# Side-chain changes in a minibinder against an HPt domain

A lone phenylalanine is the only aromatic residue at this site on an HPt domain-containing protein. It lies on a largely helical surface, among methionines, leucines, small polar residues and several acidic side chains. The binder was a helical miniprotein of 69 residues, and each variant was compared with the current lead, the best design up to that point. All structures and outcomes here were computed, and none was confirmed by experiment.

Target sequence: MADKHLDRDVLSALQEVMEDEYPTLLDTFLADSQERLSLLLKAGDAETLGATAHSFKGSCSNMGALRLAELCHELEQITRHATLKGVEQLVREINDEFALVRPLYEAERQRSMADKATVRRF

Starting binder: DALREIVRLLVEEPGEGFLRLLVPIFTKAPAARRREFAAVLREEIARGTNPEAVAILRRIFRDFLERNP

Structure prediction before any mutation:
């Protein structure tokens, strides 16, 4: 049942290199993702949709949200057409996928905070 | 160290959206951490192993680097 919603190998690598900043990175990613999704929902032109999808794809790929990155890639490709047919459906799919992965990243954040507490003494 | 590792990872597969996440994180960081990150960014820009990544780094971090010489 493995799906590409969340690549934990990517997150493990990020945690090792980011150390203390890792929980902030997860929070920043979720906040940035929500903002980009809001832009996608409001955008009325191919140029804005394409640029936003491209940027969102990059952050999703590097954060291990592989399905979300795929959807952003599809949106980026579709914005090259004269019509914006299918954009609304893809943006809904992106919204749904983010809603699915958001709690996974929140759980990862909580797990990472527990790891820091275990290392620190009180 | 860990900062060098993350920047090198990003140079290999640059993602403009991900790099933008790092701006607020390190802007709010302590001065010593900001100086360390700025030094690592300058090192990777100077190495120039991926011209596309270097162009993105210069654009995204221009203000950060100016504030953290």
């Amino acid at each position: 049942m493995a799906d590409k919603h969340l690549d934990r190998d990517v997150l493990s690598a990020l945690q090792e290199v980011m150390e203390d900043e890792y929980p902030t990175l997860l929070d920043t990613f979720l906040a940035d993702s929500q903002e980009r999704l809001s832009l996608l929902l409001k955008a009325g032109d191919a140029e804005t949709l394409g640029a936003t999808a491209h940027s969102f794809k990059g952050s999703c790929s590097n954060m291990g949200a592989l399905r979300l990155a795929e959807l952003c890639h599809e949106l980026e490709q579709i914005t090259r057409h004269a019509t914006l047919k299918g954009v609304e459906q893809l943006v809904r799919e992106i919204n749904d996928e983010f809603a699915l992965v958001r709690p996974l990243y929140e759980a990862e954040r909580q797990r990472s905070m527990a790891d820091k507490a275990t290392v620190r003494r009180f | 160290d860990a900062l060098r590792e993350i920047v090198r990872l990003l140079v290999e597969e640059p993602g403009e959206g991900f790099l933008r996440l790092l701006v607020p994180i390190f802007t709010k960081a302590p001065a010593a951490r900001r100086r360390e990150f700025a030094a690592v960014l300058r090192e990777e820009i100077a190495r120039g192993t991926n011209p596309e990544a270097v162009a993105i780094l210069r654009r995204i971090f221009r203000d950060f680097l100016e504030r953290n010489p």

## Trial 1: I25→M

Binder I25, on helix 2, rested against target E21, T24, L25 and T28. Changing it to methionine seemed inconsequential for predicted binding, and the starting design remained the lead.

The methionine kept target T24 and L25 and reached M18, but left E21 and T28. The whole binder shifted, rearranging the helix 1 contacts and taking binder L21 off target F29. The gains and losses may simply have cancelled.

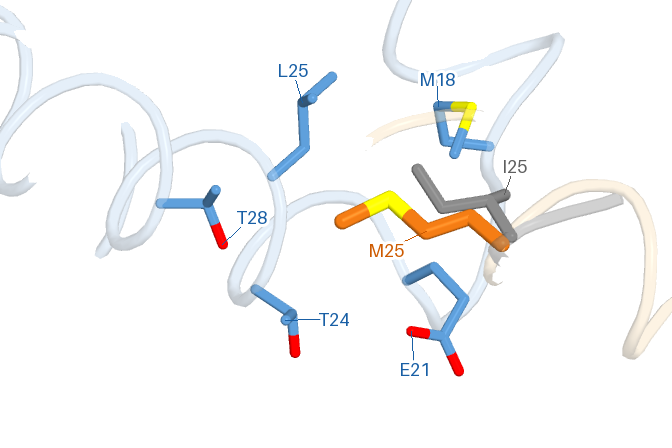
I25→M near target M18, E21, T24, L25 and T28, with the old binder overlaid on the new pose, the old side chain gray, the new one orange and target residues blue. Dashes in these pictures mark polar contacts in a single prediction; a bond that most other predictions lack is treated as absent in the text.

## Trial 2: G17→S

Binder G17, on helix 2, only grazed target S55 and S59. According to the model, G17→S probably did not alter affinity, so glycine stayed.

The serine lay against target S55 and hydrogen-bonded to its backbone. That bond may have just repaid the cost of fitting a side chain into a close approach between helices.

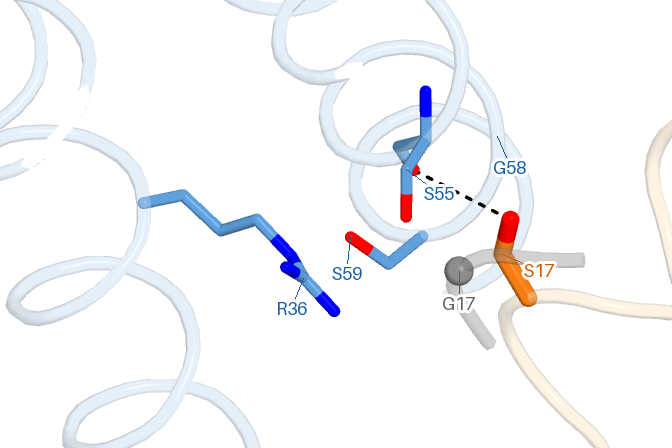
G17→S with target R36, S55, G58 and S59.

## Trial 3: I25→V

This change removed one carbon from the binder isoleucine that met target E21, T24, L25 and T28. Predicted affinity rose sharply, and the variant became the current lead.

Valine touched the same target residues, so the contacts alone did not explain the gain. Both side chains are β-branched and hydrophobic, and the shorter one plausibly sat more comfortably against the target helix.

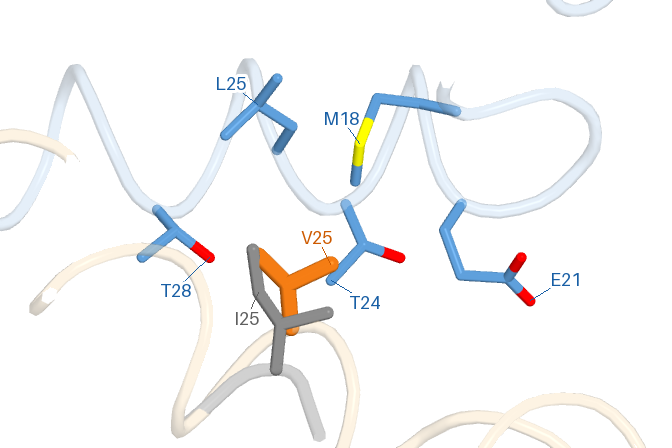
I25→V with target M18, E21, T24, L25 and T28.

## Trial 4: R33→Y

Binder R33, on helix 3, hydrogen-bonded to the backbone of target V17 and M18 and lay along E21, forming a salt bridge with it. The outcome of R33→Y was a large loss of predicted binding, and arginine was retained.

Tyrosine traded all of this for a hydrogen bond to target E19, while binder V25 lost target T28. A neutral, rigid ring probably could not replace a flexible cation that served both backbone carbonyls and a carboxylate.

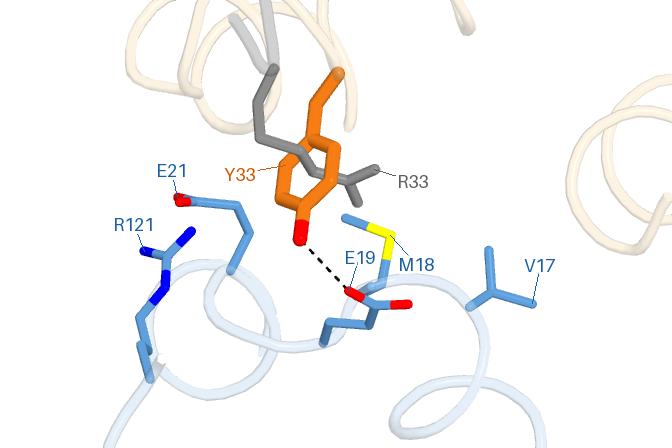
R33→Y with target V17, M18, E19, E21 and R121.

## Trial 5: R33→K

The same binder arginine, with its backbone hydrogen bonds and its bridge to target E21, was next changed to lysine. With K33, the modelled interaction was about as strong as that of the current lead, which kept R33.

Lysine gave up the backbone bonds but stayed against target E21 and formed a salt bridge with E19. Taken with the tyrosine result, this suggested that positive charge near these glutamates mattered more than the exact bonding pattern.

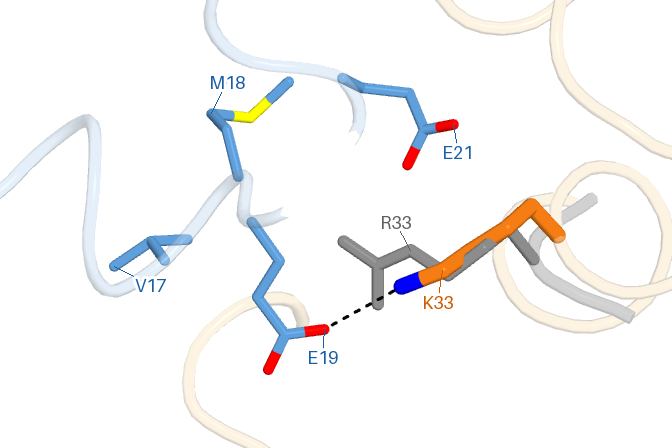
R33→K with target V17, M18, E19 and E21.

## Trial 6: R20→W

Binder R20, on helix 2, paired with target D32 and hydrogen-bonded to S55, while sitting close to the like charge of target R36. R20→W appeared unfavorable to predicted binding and was dropped.

Tryptophan found no lasting partner. Binder P24 picked up target T28, and binder R33 no longer packed against target E21. Losing the polar bonds probably outweighed any relief from charge repulsion.

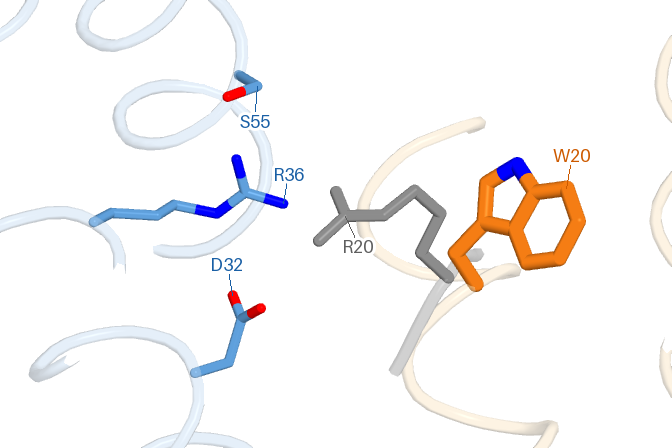
R20→W with target D32, R36 and S55.

## Trial 7: L21→R

Binder L21, on helix 2, nestled among target L25, T28, F29 and D32. By the model's estimate, L21→R probably lowered affinity a great deal, so leucine stayed.

Arginine formed salt bridges with target D32 and E35 and still touched T28, but abandoned L25 and F29. The binder shifted, with helix 1 making new contacts and binder V25 coming off target T24 and L25. Salt bridges were apparently poor compensation for hydrophobic packing at the center of the site.

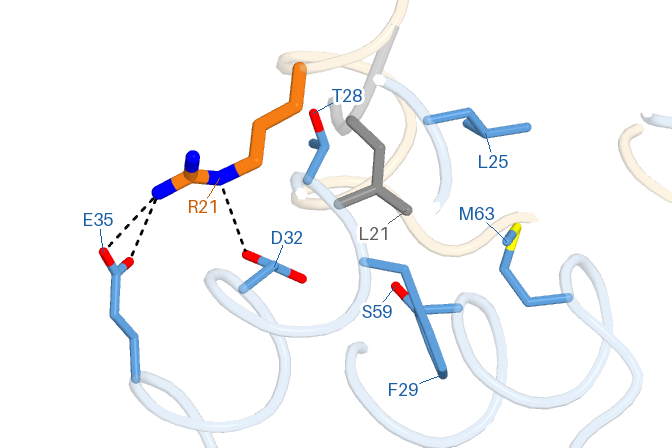
L21→R with target L25, T28, F29, D32 and E35.

## Trial 8: G17→A

This change added a methyl group to the binder glycine that skimmed target S55 and S59. Computed affinity fell relative to the current lead, and glycine was kept.

Alanine pressed against target S55 and G58. Since serine had been tolerated, albeit in an earlier lead, size alone was an unlikely cause. Alanine may have crowded this spot without offering a hydrogen bond in return.

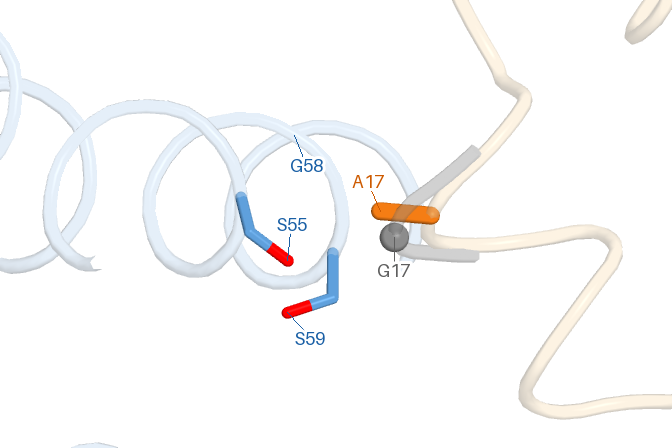
G17→A with target S55, G58 and S59.

## Trial 9: I6→F

Binder I6, on helix 1, leaned on target V17. The result of I6→F was a gain in predicted binding, and the change was carried forward.

The ring kept target V17 and extended to L14, although binder F18 lost target L25. A larger hydrophobic side chain likely covered this nonpolar patch more fully.

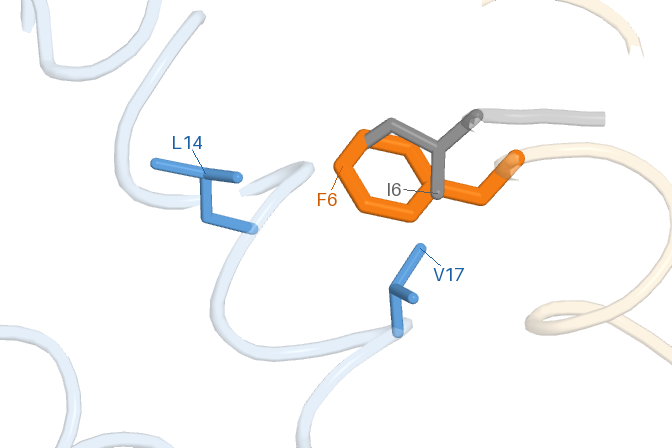
I6→F with target L14 and V17.

## Trial 10: A2→D

Binder A2, at the start of helix 1, also touched target V17. Carrying A2→D, the binder was predicted to hold the target about as well as the current lead, which stayed unchanged.

Aspartate made only glancing contact with target E16 and V17. At this edge of the interface, its charge could probably remain in water at little cost.

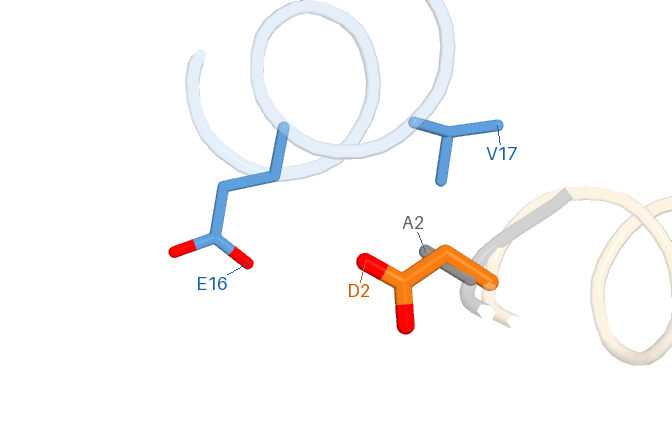
A2→D with target E16 and V17.

## Trial 11: L22→T and R33→Y

Binder L22, on helix 2, lay against target M18, while binder R33 held the backbone of target V17 and M18 and the carboxylate of E21. Together, L22→T and R33→Y looked strongly unfavorable to predicted binding, and neither was kept.

The binder could not be placed reliably, so there were no new contacts to interpret. R33→Y had been very costly alone and might have sufficed here, leaving the effect of threonine unknown.

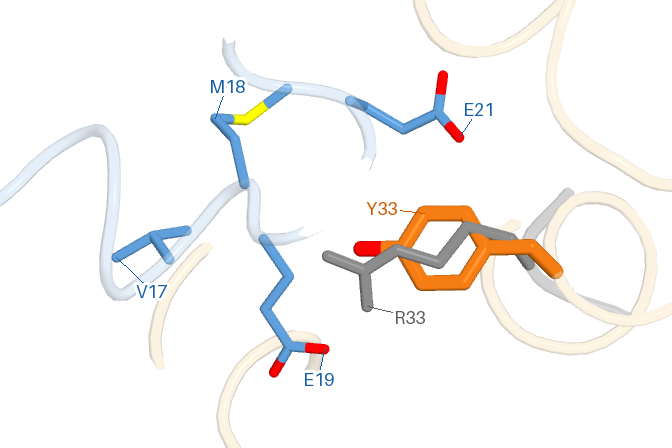
R33→Y with target V17, M18, E19 and E21.

## Trial 12: V25→A

Binder V25 sat against target E21, T24, L25 and T28. The model indicated that V25→A probably lowered affinity, and valine remained.

Alanine reached only target T24 and L25. New contacts from binder L21 to target M63 and from binder P24 to target T28 did not make up the difference. A methyl group seemed too small to fill the space.

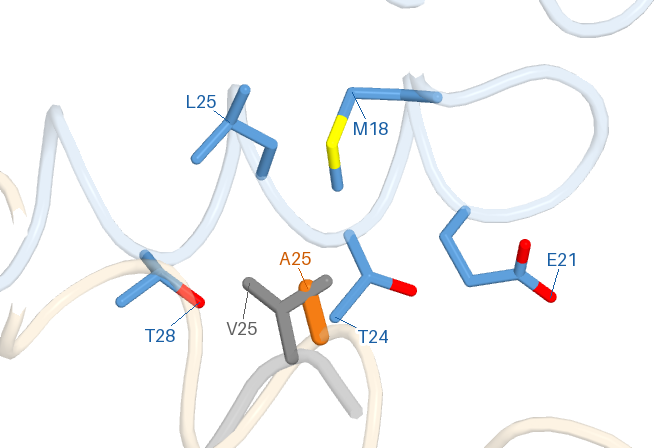
V25→A with target M18, E21, T24, L25 and T28.

## Trial 13: L10→A and V25→L

Binder L10, on helix 1, brushed target N62, and binder V25 covered target E21, T24, L25 and T28. With L10→A and V25→L, predicted affinity dropped far below that of the current lead, and the pair was discarded.

The alanine had no persistent target contact, and the new leucine missed target T28. Binder L21 lost target L25, and target M18 met binder F6 instead of L22. Leucine at binder position 25 may have disturbed its neighbors, or trimming L10 may have loosened the binder's own packing; the trial could not separate the two.

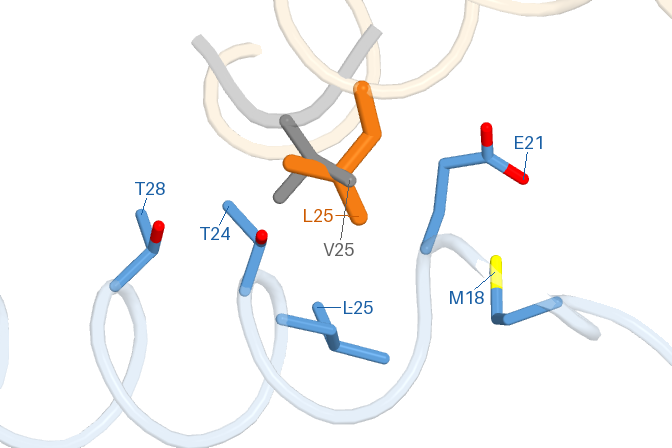
V25→L with target M18, E21, T24, L25 and T28.

## Trial 14: G15→D

Binder G15, in the loop before helix 2, had no regular partner on the target. G15→D brought a gain in predicted binding and entered the current lead.

Aspartate settled against target G58 without forming a salt bridge. Binder L21 gained target M63, while binder L22 lost target M18. The benefit may have come from the added contact or from a less flexible loop.

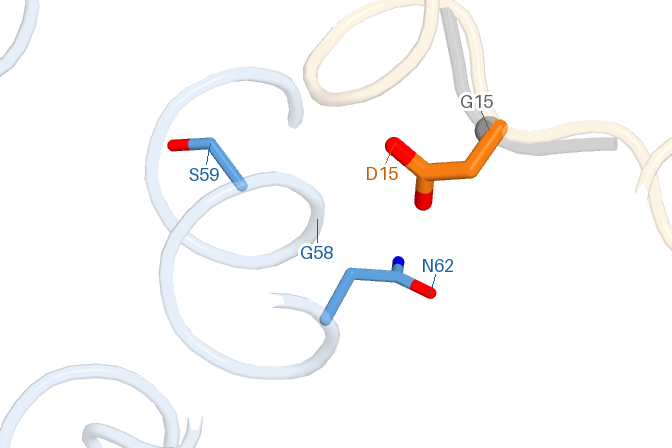
G15→D with target G58, S59 and N62.

## Trial 15: P69→Q

P69, the binder's last residue, made no sustained contact with the target. With P69→Q, the modelled interaction matched that of the current lead, and proline stayed.

Glutamine did not engage the target either, as might be expected of a chain end away from the interface.

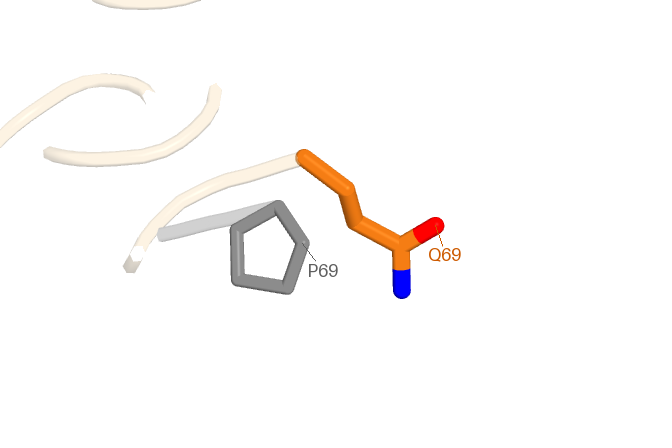
P69→Q, with no target residue near enough to draw.

## Trial 16: D1→S and I60→H

Neither binder D1, at the N-terminus, nor binder I60, on helix 4, had a stable target contact. In combination, D1→S and I60→H appeared favorable to predicted binding, and both were carried forward.

The new residues had no stable target contact either. Elsewhere, binder A2 gained target E16 and binder R20 regained its salt bridge with target D32, while binder F6 and F18 lost target L14 and M63, respectively. The effect was presumably indirect and could not be assigned to either change.

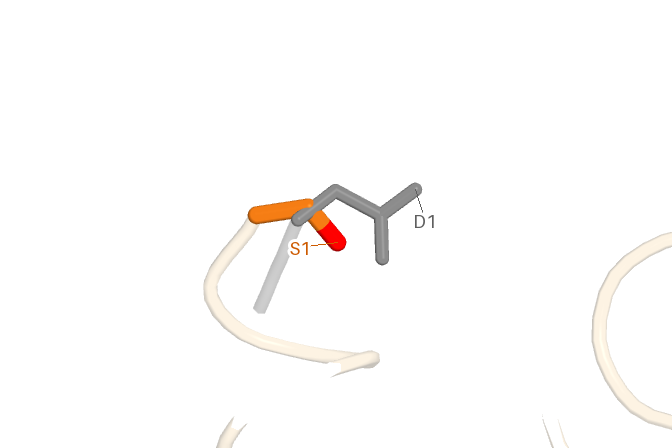
D1→S, with no target residue near enough to draw.

## Trial 17: F18→Q and R20→D

On helix 2, binder F18 touched target N62, and binder R20 bonded to target D32 and S55 while lying against R36. In the model, F18→Q with R20→D probably reduced affinity, so the current lead stood.

Glutamine still touched target N62, and aspartate formed a salt bridge with target R36 in place of the bonds to D32 and S55. Putting a carboxylate near D32 may have been costly, but so may losing the aromatic ring, and neither change was tried alone.

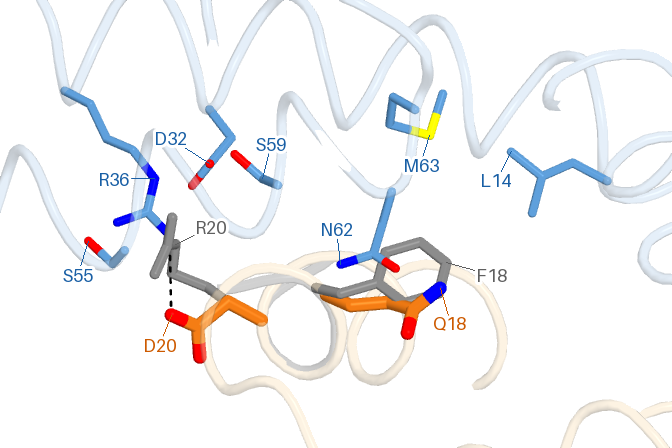
F18→Q and R20→D with target D32, R36, S55, N62 and M63.

## Trial 18: D15→H

Binder D15, resting on target G58, was changed to histidine. Predicted affinity was level with that of the current lead, and aspartate was retained.

Histidine lightly touched target G58 and N62, and binder F18 recovered target M63. Negative charge therefore seemed unnecessary here, and the earlier gain may have come from replacing glycine.

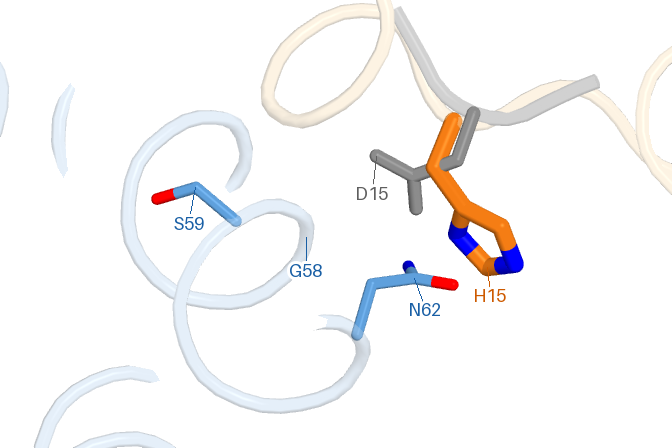
D15→H with target G58, S59 and N62.

## The final design: D1→S, I6→F, G15→D, I25→V and I60→H

The best design was the lead established in trial 16. It was predicted to bind far better than the starting binder, and its interface was modelled with confidence.

Final binder: SALREFVRLLVEEPDEGFLRLLVPVFTKAPAARRREFAAVLREEIARGTNPEAVAILRRHFRDFLERNP

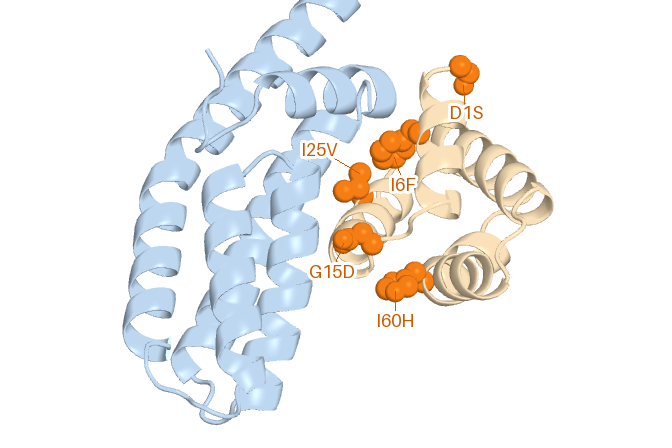
The final complex, with the target pale blue, the binder pale orange and the side chains that differ from the start as orange spheres.

## What this target wants from a binder

The predictions favored a closely fitted hydrophobic face on binder helix 2. At its center, binder L21 ended up against target L25, T28, F29, D32, S59 and M63. Binder position 25 did best with valine, ahead of both the smaller alanine and the larger isoleucine. Around these, binder L22 and F26 covered target M18, and binder F18 met target N62, though none of the three was tested alone. On helix 1, phenylalanine was preferred to isoleucine at binder position 6, beside target V17.

On either side of this core, the predictions favored positive charge: arginine or lysine at binder position 33, near target E19 and E21, and arginine at binder position 20, facing target D32 and S55. Glycine or serine suited binder position 17, and aspartate or histidine suited position 15. Binder positions 2 and 69 were indifferent to the changes tried, while S1 and H60 were supported only as a pair.

The predictions argued against arginine at binder position 21, alanine at 17 or 25, and aromatic rings in place of the arginines at 20 and 33. They also gave no reason to trade the central hydrophobic packing for extra salt bridges.